The target was a winged helix-turn-helix domain-containing protein from Aphanizomenon flos-aquae WA102.

Target sequence: MSNSNPTQAQVILDHLLSGKPLTALDALNEYGCFRLAARVHELRRAGHDIQEVMVSSKAGKRHAQYFIRTFQLEAA

Starting nanobody, numbered straight along the chain rather than by an antibody scheme: QVQLQESGGGLVAAGGSLRLSCAASGNTDNVYYTGWYRQAPGKERELVASILRGGRTNYADSVKGRFTISRDNAKNTVYLAMASLKPEDTAVYYCAAAKALSSSVLRGRPEGIDYWGQGTQVTVSS

A model of the two together, with the target as the first chain:
Amino acid sequence: MSNSNPTQAQVILDHLLSGKPLTALDALNEYGCFRLAARVHELRRAGHDIQEVMVSSKAGKRHAQYFIRTFQLEAA
Amino acid sequence: QVQLQESGGGLVAAGGSLRLSCAASGNTDNVYYTGWYRQAPGKERELVASILRGGRTNYADSVKGRFTISRDNAKNTVYLAMASLKPEDTAVYYCAAAKALSSSVLRGRPEGIDYWGQGTQVTVSS
């Protein structure tokens, strides 16, 4: 039985690969993802170096924002 | 599970151009990183250029402005367009792919690569 639709984890990873950060509210609004942290956990277990920073909303509440780092490549 | 086949190498005069191709076959659904590495005699293998599944690219300083990495999703093929070639670009060029975007892979280090091609020789004569 094939499934042509991407999983939520794949959708989240594709978002991060585009260079855009992602919060739980963004994931809910854009992708219907109710458990972003669980999807990020799954992706980290697969070996993806997904980073996070705590950011403040306008109301002062703090929440995680996830991203994949960009490195400047230097000669060895 | 994934096979990488390089082509397009050869002998070219300094100042010339080549385009390398890396055709991927097998189960590529979980390949998130493709890169070109090169190894000159007596030197370690080094990253030249990389492209992430979402299109984000990165280049070694020594090739910026001269080389361009690109992807044709329909052909499952990644290209390295090389222009203004110098004798210092002489090396075996390897296509590489990774299933995980580990810190090592994102830094351009070869240790996190899951799949390697056999290599194609590029020789730039003066």

All structures and binding changes described here were predicted by computer, and none was measured in the lab.

The first mutant combined L52I in CDR2 with S102N in CDR3. In the starting design, which served as the reference, L52 lay against the target's L17, and S102 grazed its G47 and D49. Probably, the pair left the binder holding the target about as tightly as before. I52 now leaned on the target's F71 instead of L17, while N102 stayed at the margin. The binder's L106 gained a backbone hydrogen bond with the target's Q72, but its R107 left F71. Gains and losses may have cancelled, and the reference stood.

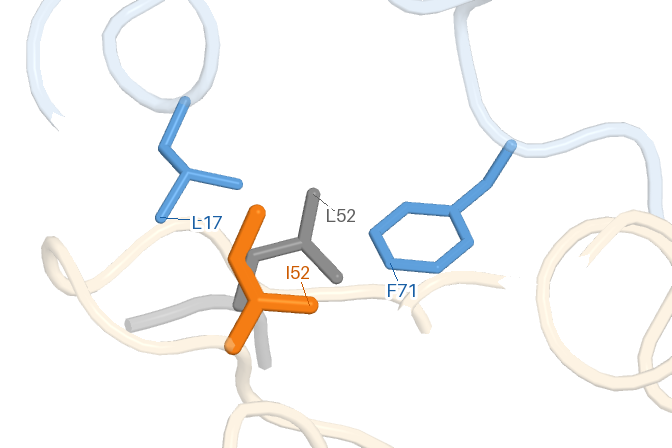
L52I beside the target's L17 and F71, with the old side chain gray, the new one orange and target residues blue. The close-ups each come from a single predicted structure, whose polar contacts are dashed; the text follows the consensus of the predictions, so the two can differ.

L101Q and G108I both lay in CDR3. L101 had packed against the target's L17 while its backbone hydrogen-bonded to H48 and D49; G108 had only brushed L73. This variant looked, in prediction, like a far worse binder than the reference and was dropped. The model could not place it confidently on the target. Glutamine may have been too long and polar for the spot beside L17, or isoleucine may have denied the loop a bend that glycine allowed.

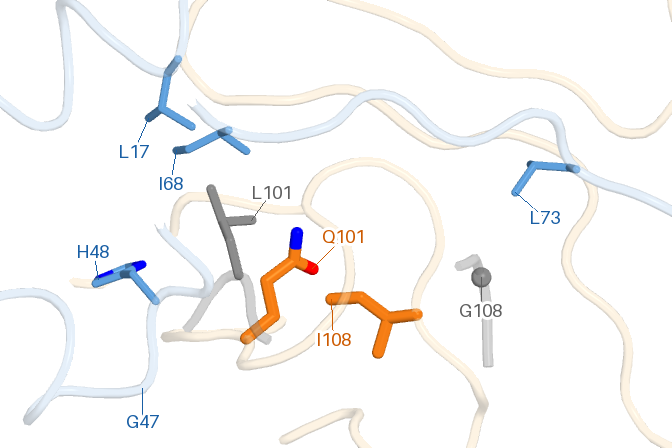
L101Q and G108I overlaid on the reference pose, with the target's L17, G47, H48, I68 and L73.

Y32E in CDR1 came with S102L. The ring of Y32 had rested on the target's L13, L17 and H48, whereas S102 was peripheral. With these mutations on the binder, predicted affinity fell far below that of the reference, which was kept. No reliable complex emerged. The likelier culprit was Y32E, which would put a negative charge on a largely hydrophobic patch close to the target's acidic D14, although S102L could have contributed.

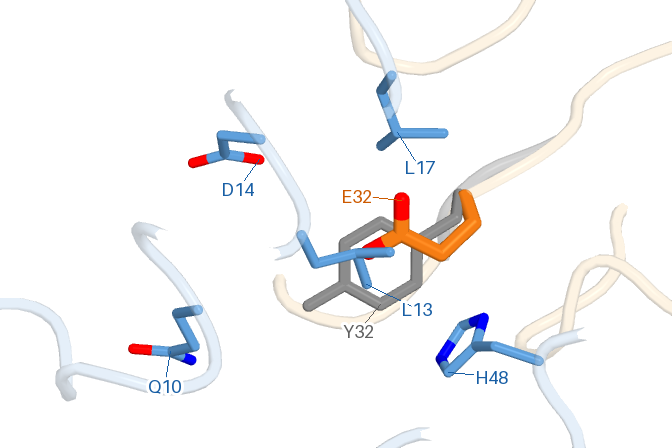
Y32E overlaid on the reference pose, with the target's Q10, L13, D14, L17 and H48.

The next mutant carried D29F in CDR1 and L101I. D29 had no lasting contact, and L101 sat on the target's L17 with its backbone bonded to H48 and D49. When these were introduced, what the model showed was tighter binding, and the mutant became the reference. I101 kept the leucine's contacts, F29 lightly touched the target's Q10, and the binder's R53 formed a new salt bridge with D14. Removing an aspartate may have eased the approach to that acidic spot, or isoleucine, branched at its beta carbon, may have steadied the extended backbone. The credit could not be divided.

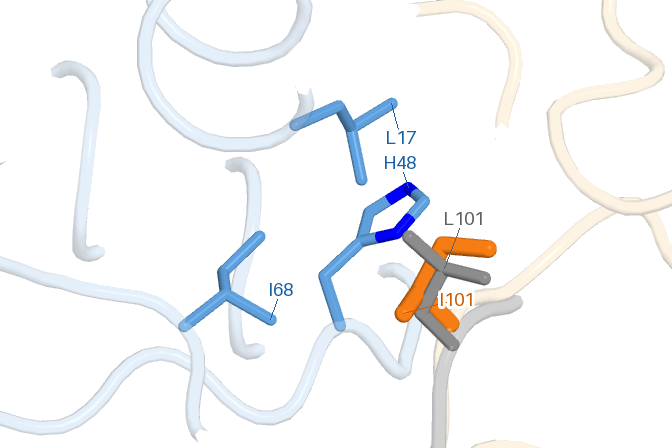
L101I among the target's L17, H48 and I68.

I101L then restored the original leucine, alongside S102T. I101 had engaged the target's L17, H48 and D49, and S102 had skimmed G47 and D49. The pair probably left the binder gripping the target less tightly, so I101 and S102 stayed. Both new residues made the same contacts as the old, which left the decline unexplained. A preference for beta-branching at 101 would fit, but so would a cost from threonine at 102.

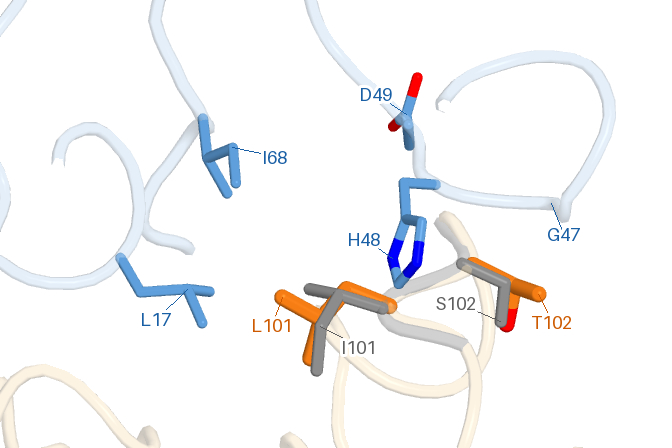
I101L and S102T with the target's L17, G47, H48, D49 and I68.

I101Y was paired with R107V, also in CDR3. I101 had occupied the site by the target's L17, and R107 had lain against F71, despite the nearby positive charge of the target's R69. The modelled variant looked like a much poorer binder than the reference and was set aside. Its position on the target was uncertain. Tyrosine may have been an awkward fit, and valine was probably too short to cover F71 as arginine had, even though it removed a possible repulsion.

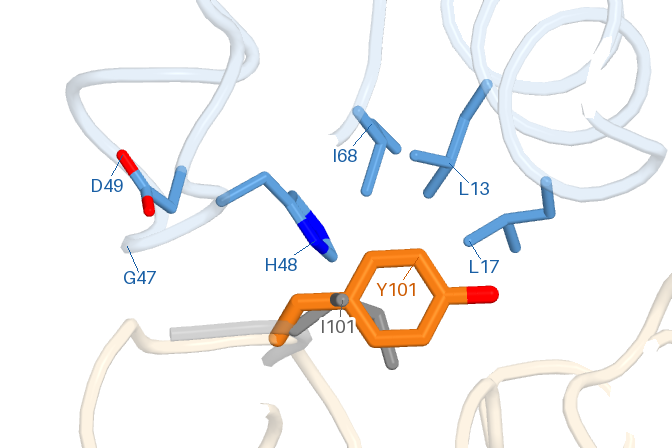
I101Y overlaid on the reference pose, with the target's L13, L17, G47, H48, D49 and I68.

R53S and R56S in CDR2 arrived together with L106Q and R107K in CDR3. R53 had made the salt bridge to the target's D14, and R56 had hydrogen-bonded to T70 and the backbone of I68. L106 had packed against I68 and F71, and R107 against F71. For this variant, computed affinity dropped steeply relative to the reference, and nothing was carried forward. No convincing arrangement was found. Serines could hardly reach the arginines' partners, and glutamine offered less hydrophobic surface than leucine, so several supports probably went at once.

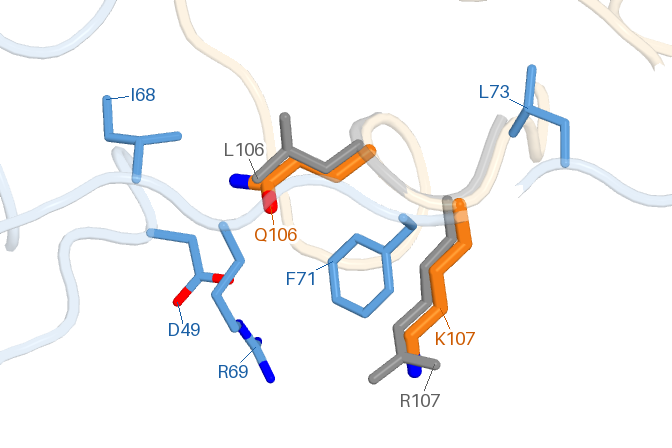
L106Q and R107K overlaid on the reference pose, with the target's D49, I68, R69, F71 and L73.

Y33F and T34M changed neighboring CDR1 residues, neither of which had touched the target consistently. Introducing them gave tighter predicted binding, and both entered the reference. F33 and M34 made no steady contact either, so the interface offered no explanation. Possibly the more hydrophobic side chains packed better within the nanobody and helped position the adjacent Y32.

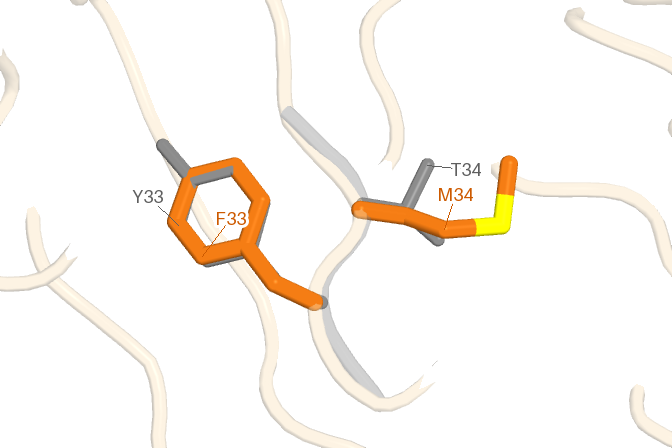
Y33F and T34M, with no target residue near enough to be drawn.

K99T and E111S each removed a charge from CDR3. K99 had just brushed the target's H48, and E111 had no regular partner on the target. In all likelihood, going by the model, they left the binder holding on far less tightly, and the reference was retained. T99 still brushed H48 and S111 stayed clear, while the binder's framework residue E46 lost contact with the target's A76. So small a change hardly explained the drop; the loop's own shape may have been disturbed.

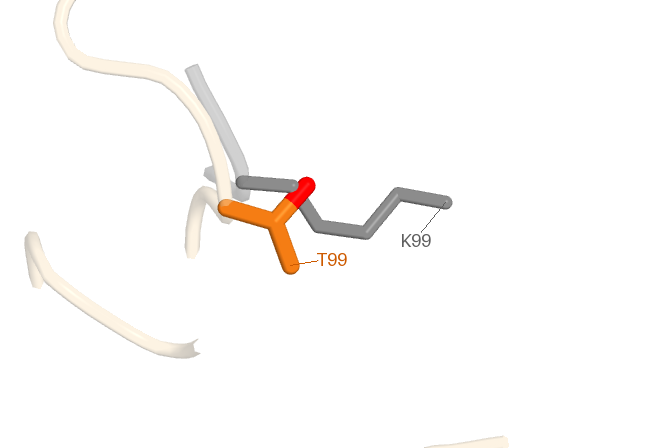
K99T, with no target residue near enough to be drawn.

K99T appeared again, now with I101T, S104A and D114N, all in CDR3. K99 had grazed the target's H48, I101 had engaged L17, H48 and D49, and S104 and D114 had no stable contacts. This variant looked like a better binder in the prediction and became the reference, with all its mutations. T101 preserved the packing and backbone bonds and added a side-chain hydrogen bond to H48. Threonine shares isoleucine's beta-branching but carries a hydroxyl, which plausibly suited a site between a leucine and a histidine, though its effect was not isolated. The contact between binder E46 and target A76 vanished here too, so neither that loss nor K99T was necessarily harmful. This cast suspicion on E111S in the previous mutant.

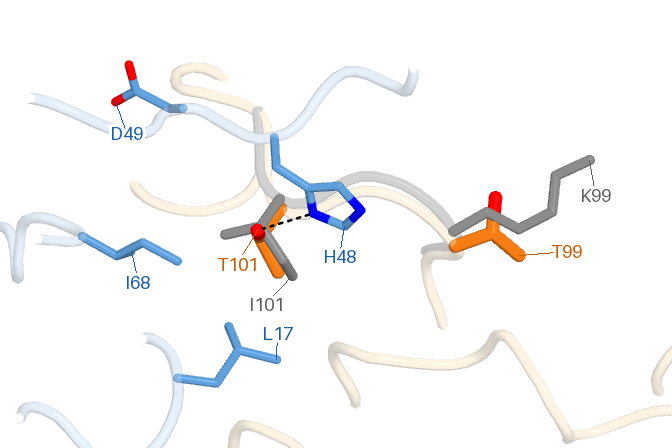
I101T and K99T, with the target's L17, H48, D49 and I68.

N30Q in CDR1 accompanied R107I. N30 had lightly touched the target's Q10, and R107 still lay on F71 near R69. With this pair on the binder, expected affinity decreased sharply, and the reference stayed. The model settled on no trustworthy complex. As with valine, a branched hydrophobic residue at 107 may have lacked arginine's reach and its flat, charged tip, which can lie against an aromatic ring. N30Q could not be cleared, however.

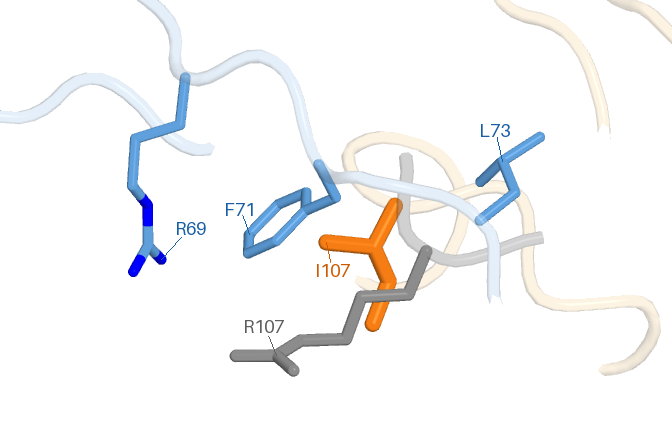
R107I overlaid on the reference pose, with the target's R69, F71 and L73.

The following mutant carried R56Y and, in CDR3, A100N. In the current reference, R56 packed against the target's G19 and hydrogen-bonded to T70, while A100 nestled against G47. Once these were introduced, the model showed much looser binding, and both were discarded. Neither Y56 nor N100 kept a steady contact, and the binder's R107 moved away from the target's R69, suggesting that the binder had shifted. A rigid ring may have been unable to replace the flexible arginine, or asparagine may have crowded the close approach to G47.

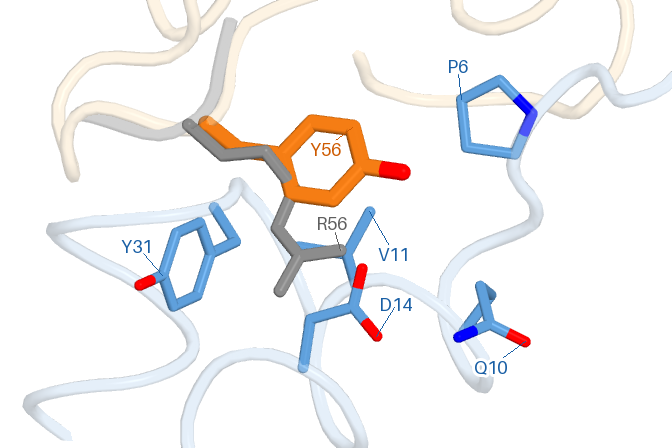
R56Y, with the old binder overlaid on the new pose, and the target's P6, Q10, V11, D14 and Y31.

S103A and L106I were conservative CDR3 mutations. S103 had rested on the target's D49, and L106 on F71. They probably left the binder far weaker in its hold on the target, and were not kept. A103 still met D49, but I106 only skimmed F71 and its surroundings. The hydrogen bond from binder R56 to target T70 disappeared, as did one from the framework's D61 to the target's Q72. Moving leucine's branch closer to the backbone may have spoiled the fit and loosened this whole stretch, though losing the serine hydroxyl might also have mattered.

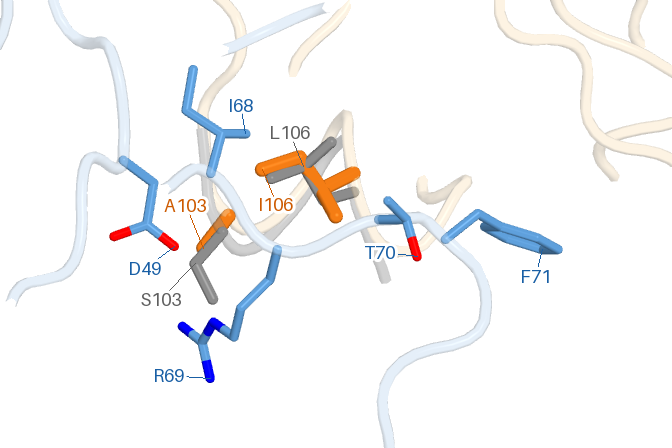
L106I and S103A with the target's D49, I68, R69, T70 and F71.

L52I returned in the company of R56H. L52 had packed on the target's L17, and R56 had reached G19 and T70. The predicted variant looked like a far worse binder than the reference, which stood. I52 stayed on L17, but H56 merely leaned on T70 without hydrogen-bonding, and the bond from binder D61 to target Q72 was lost. Because L52I had been tolerated in an earlier background, the shorter histidine was the likelier cause.

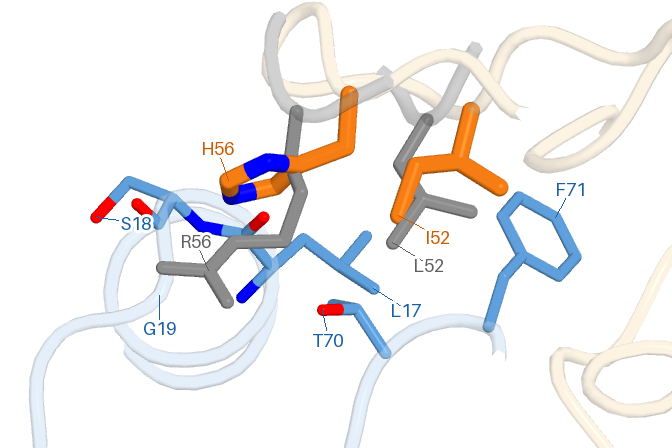
R56H and L52I with the target's L17, S18, G19, T70 and F71.

G54M and Y59V in CDR2 were combined with L106I and G108S. G54 had lain just within reach of the target's L17 and S18, Y59 and G108 had grazed L73, and L106 had packed on F71. For this variant, modelled affinity fell a long way, and the reference was unchanged. Its placement was too uncertain to read contacts from. L106I was already suspect, and replacing the glycines could have strained both loops.

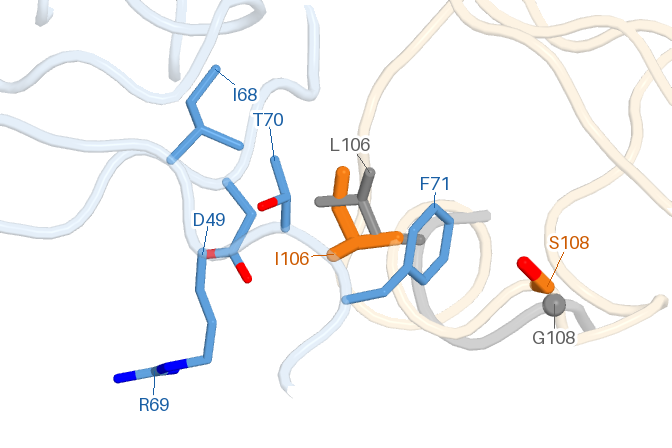
L106I and G108S, with the target's D49, I68, R69, T70 and F71.

G54D came with S103P. G54 had sat at the edge of the target's L17 and S18, and S103 against D49. Introducing the pair gave far looser binding in the prediction, so neither was adopted. No dependable complex was obtained. Any side chain at 54 may have been hard to accommodate, and proline at 103 could have distorted the backbone just beyond the stretch that paired with the target.

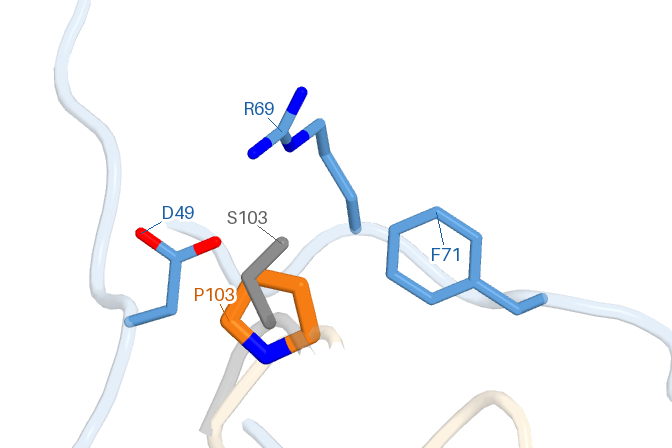
S103P with the target's D49, R69 and F71.

T101Y was tried with R107T. T101 had packed on the target's L17 and bonded to H48 and D49, while R107 had covered F71. Probably, these left the binder attached much less tightly, and the reference was kept. Y101 retained the packing and backbone bonds, showing that a ring could fit, but lost the side-chain bond to H48. T107 only grazed F71, Q72 and L73. The binder's N58 moved from L73 to F71, and its L106 gained a backbone bond with Q72 as its D61 lost hold of that residue. The missing threonine hydroxyl and the shortened side chain at 107 were both plausible causes.

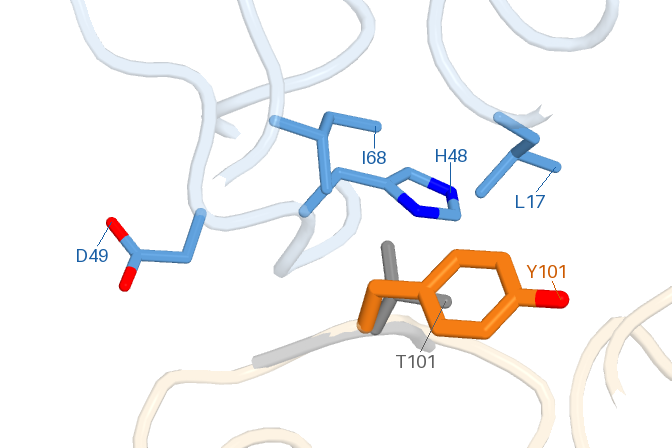
T101Y with the target's L17, H48, D49 and I68.

The best design overall therefore carried D29F, Y33F, T34M, K99T, L101T (by way of isoleucine), S104A and D114N. It was predicted to bind far better than the starting nanobody, with a confidently modelled interface.

Final sequence: QVQLQESGGGLVAAGGSLRLSCAASGNTFNVYFMGWYRQAPGKERELVASILRGGRTNYADSVKGRFTISRDNAKNTVYLAMASLKPEDTAVYYCAAATATSSAVLRGRPEGINYWGQGTQVTVSS

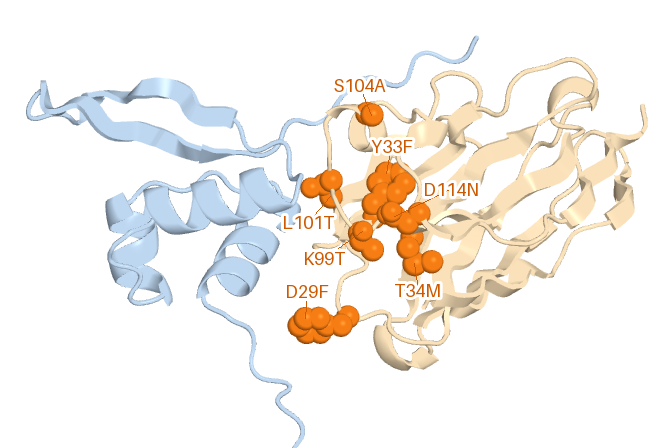
The final complex, with the target pale blue, the binder pale orange and side chains that differ from the start as orange spheres.

For this target, the predictions favored a binder that covered the hydrophobic patch around L13 and L17 and paired its backbone with G47, H48 and D49. On the binder, that meant an aromatic Y32, an aliphatic residue at 52, a small A100, serines at 102 and 103, and a compact, beta-branched residue at 101, where threonine could also hydrogen-bond to H48. At the rim, F29 rested on the target's Q10, and the positive R53 met D14.

Along the target's stretch from T70 to L73, the predictions favored a long hydrogen-bond donor, R56, for T70, with L106 and R107 against F71. The binder's N58 bonded to the F71 backbone and joined its L47 in covering L73, while its D61 reached Q72.

The predictions argued against a negative charge at binder position 32, glutamine or tyrosine at 101, proline at 103, and replacing R56, L106, R107, E111 or the glycines at 54 and 108. Even similar side chains fared poorly at 106 and 107, and relieving the like charge between binder R107 and target R69 never came with a gain. Since every mutant carried more than one mutation, these preferences remained inferences, firmest where different combinations pointed the same way.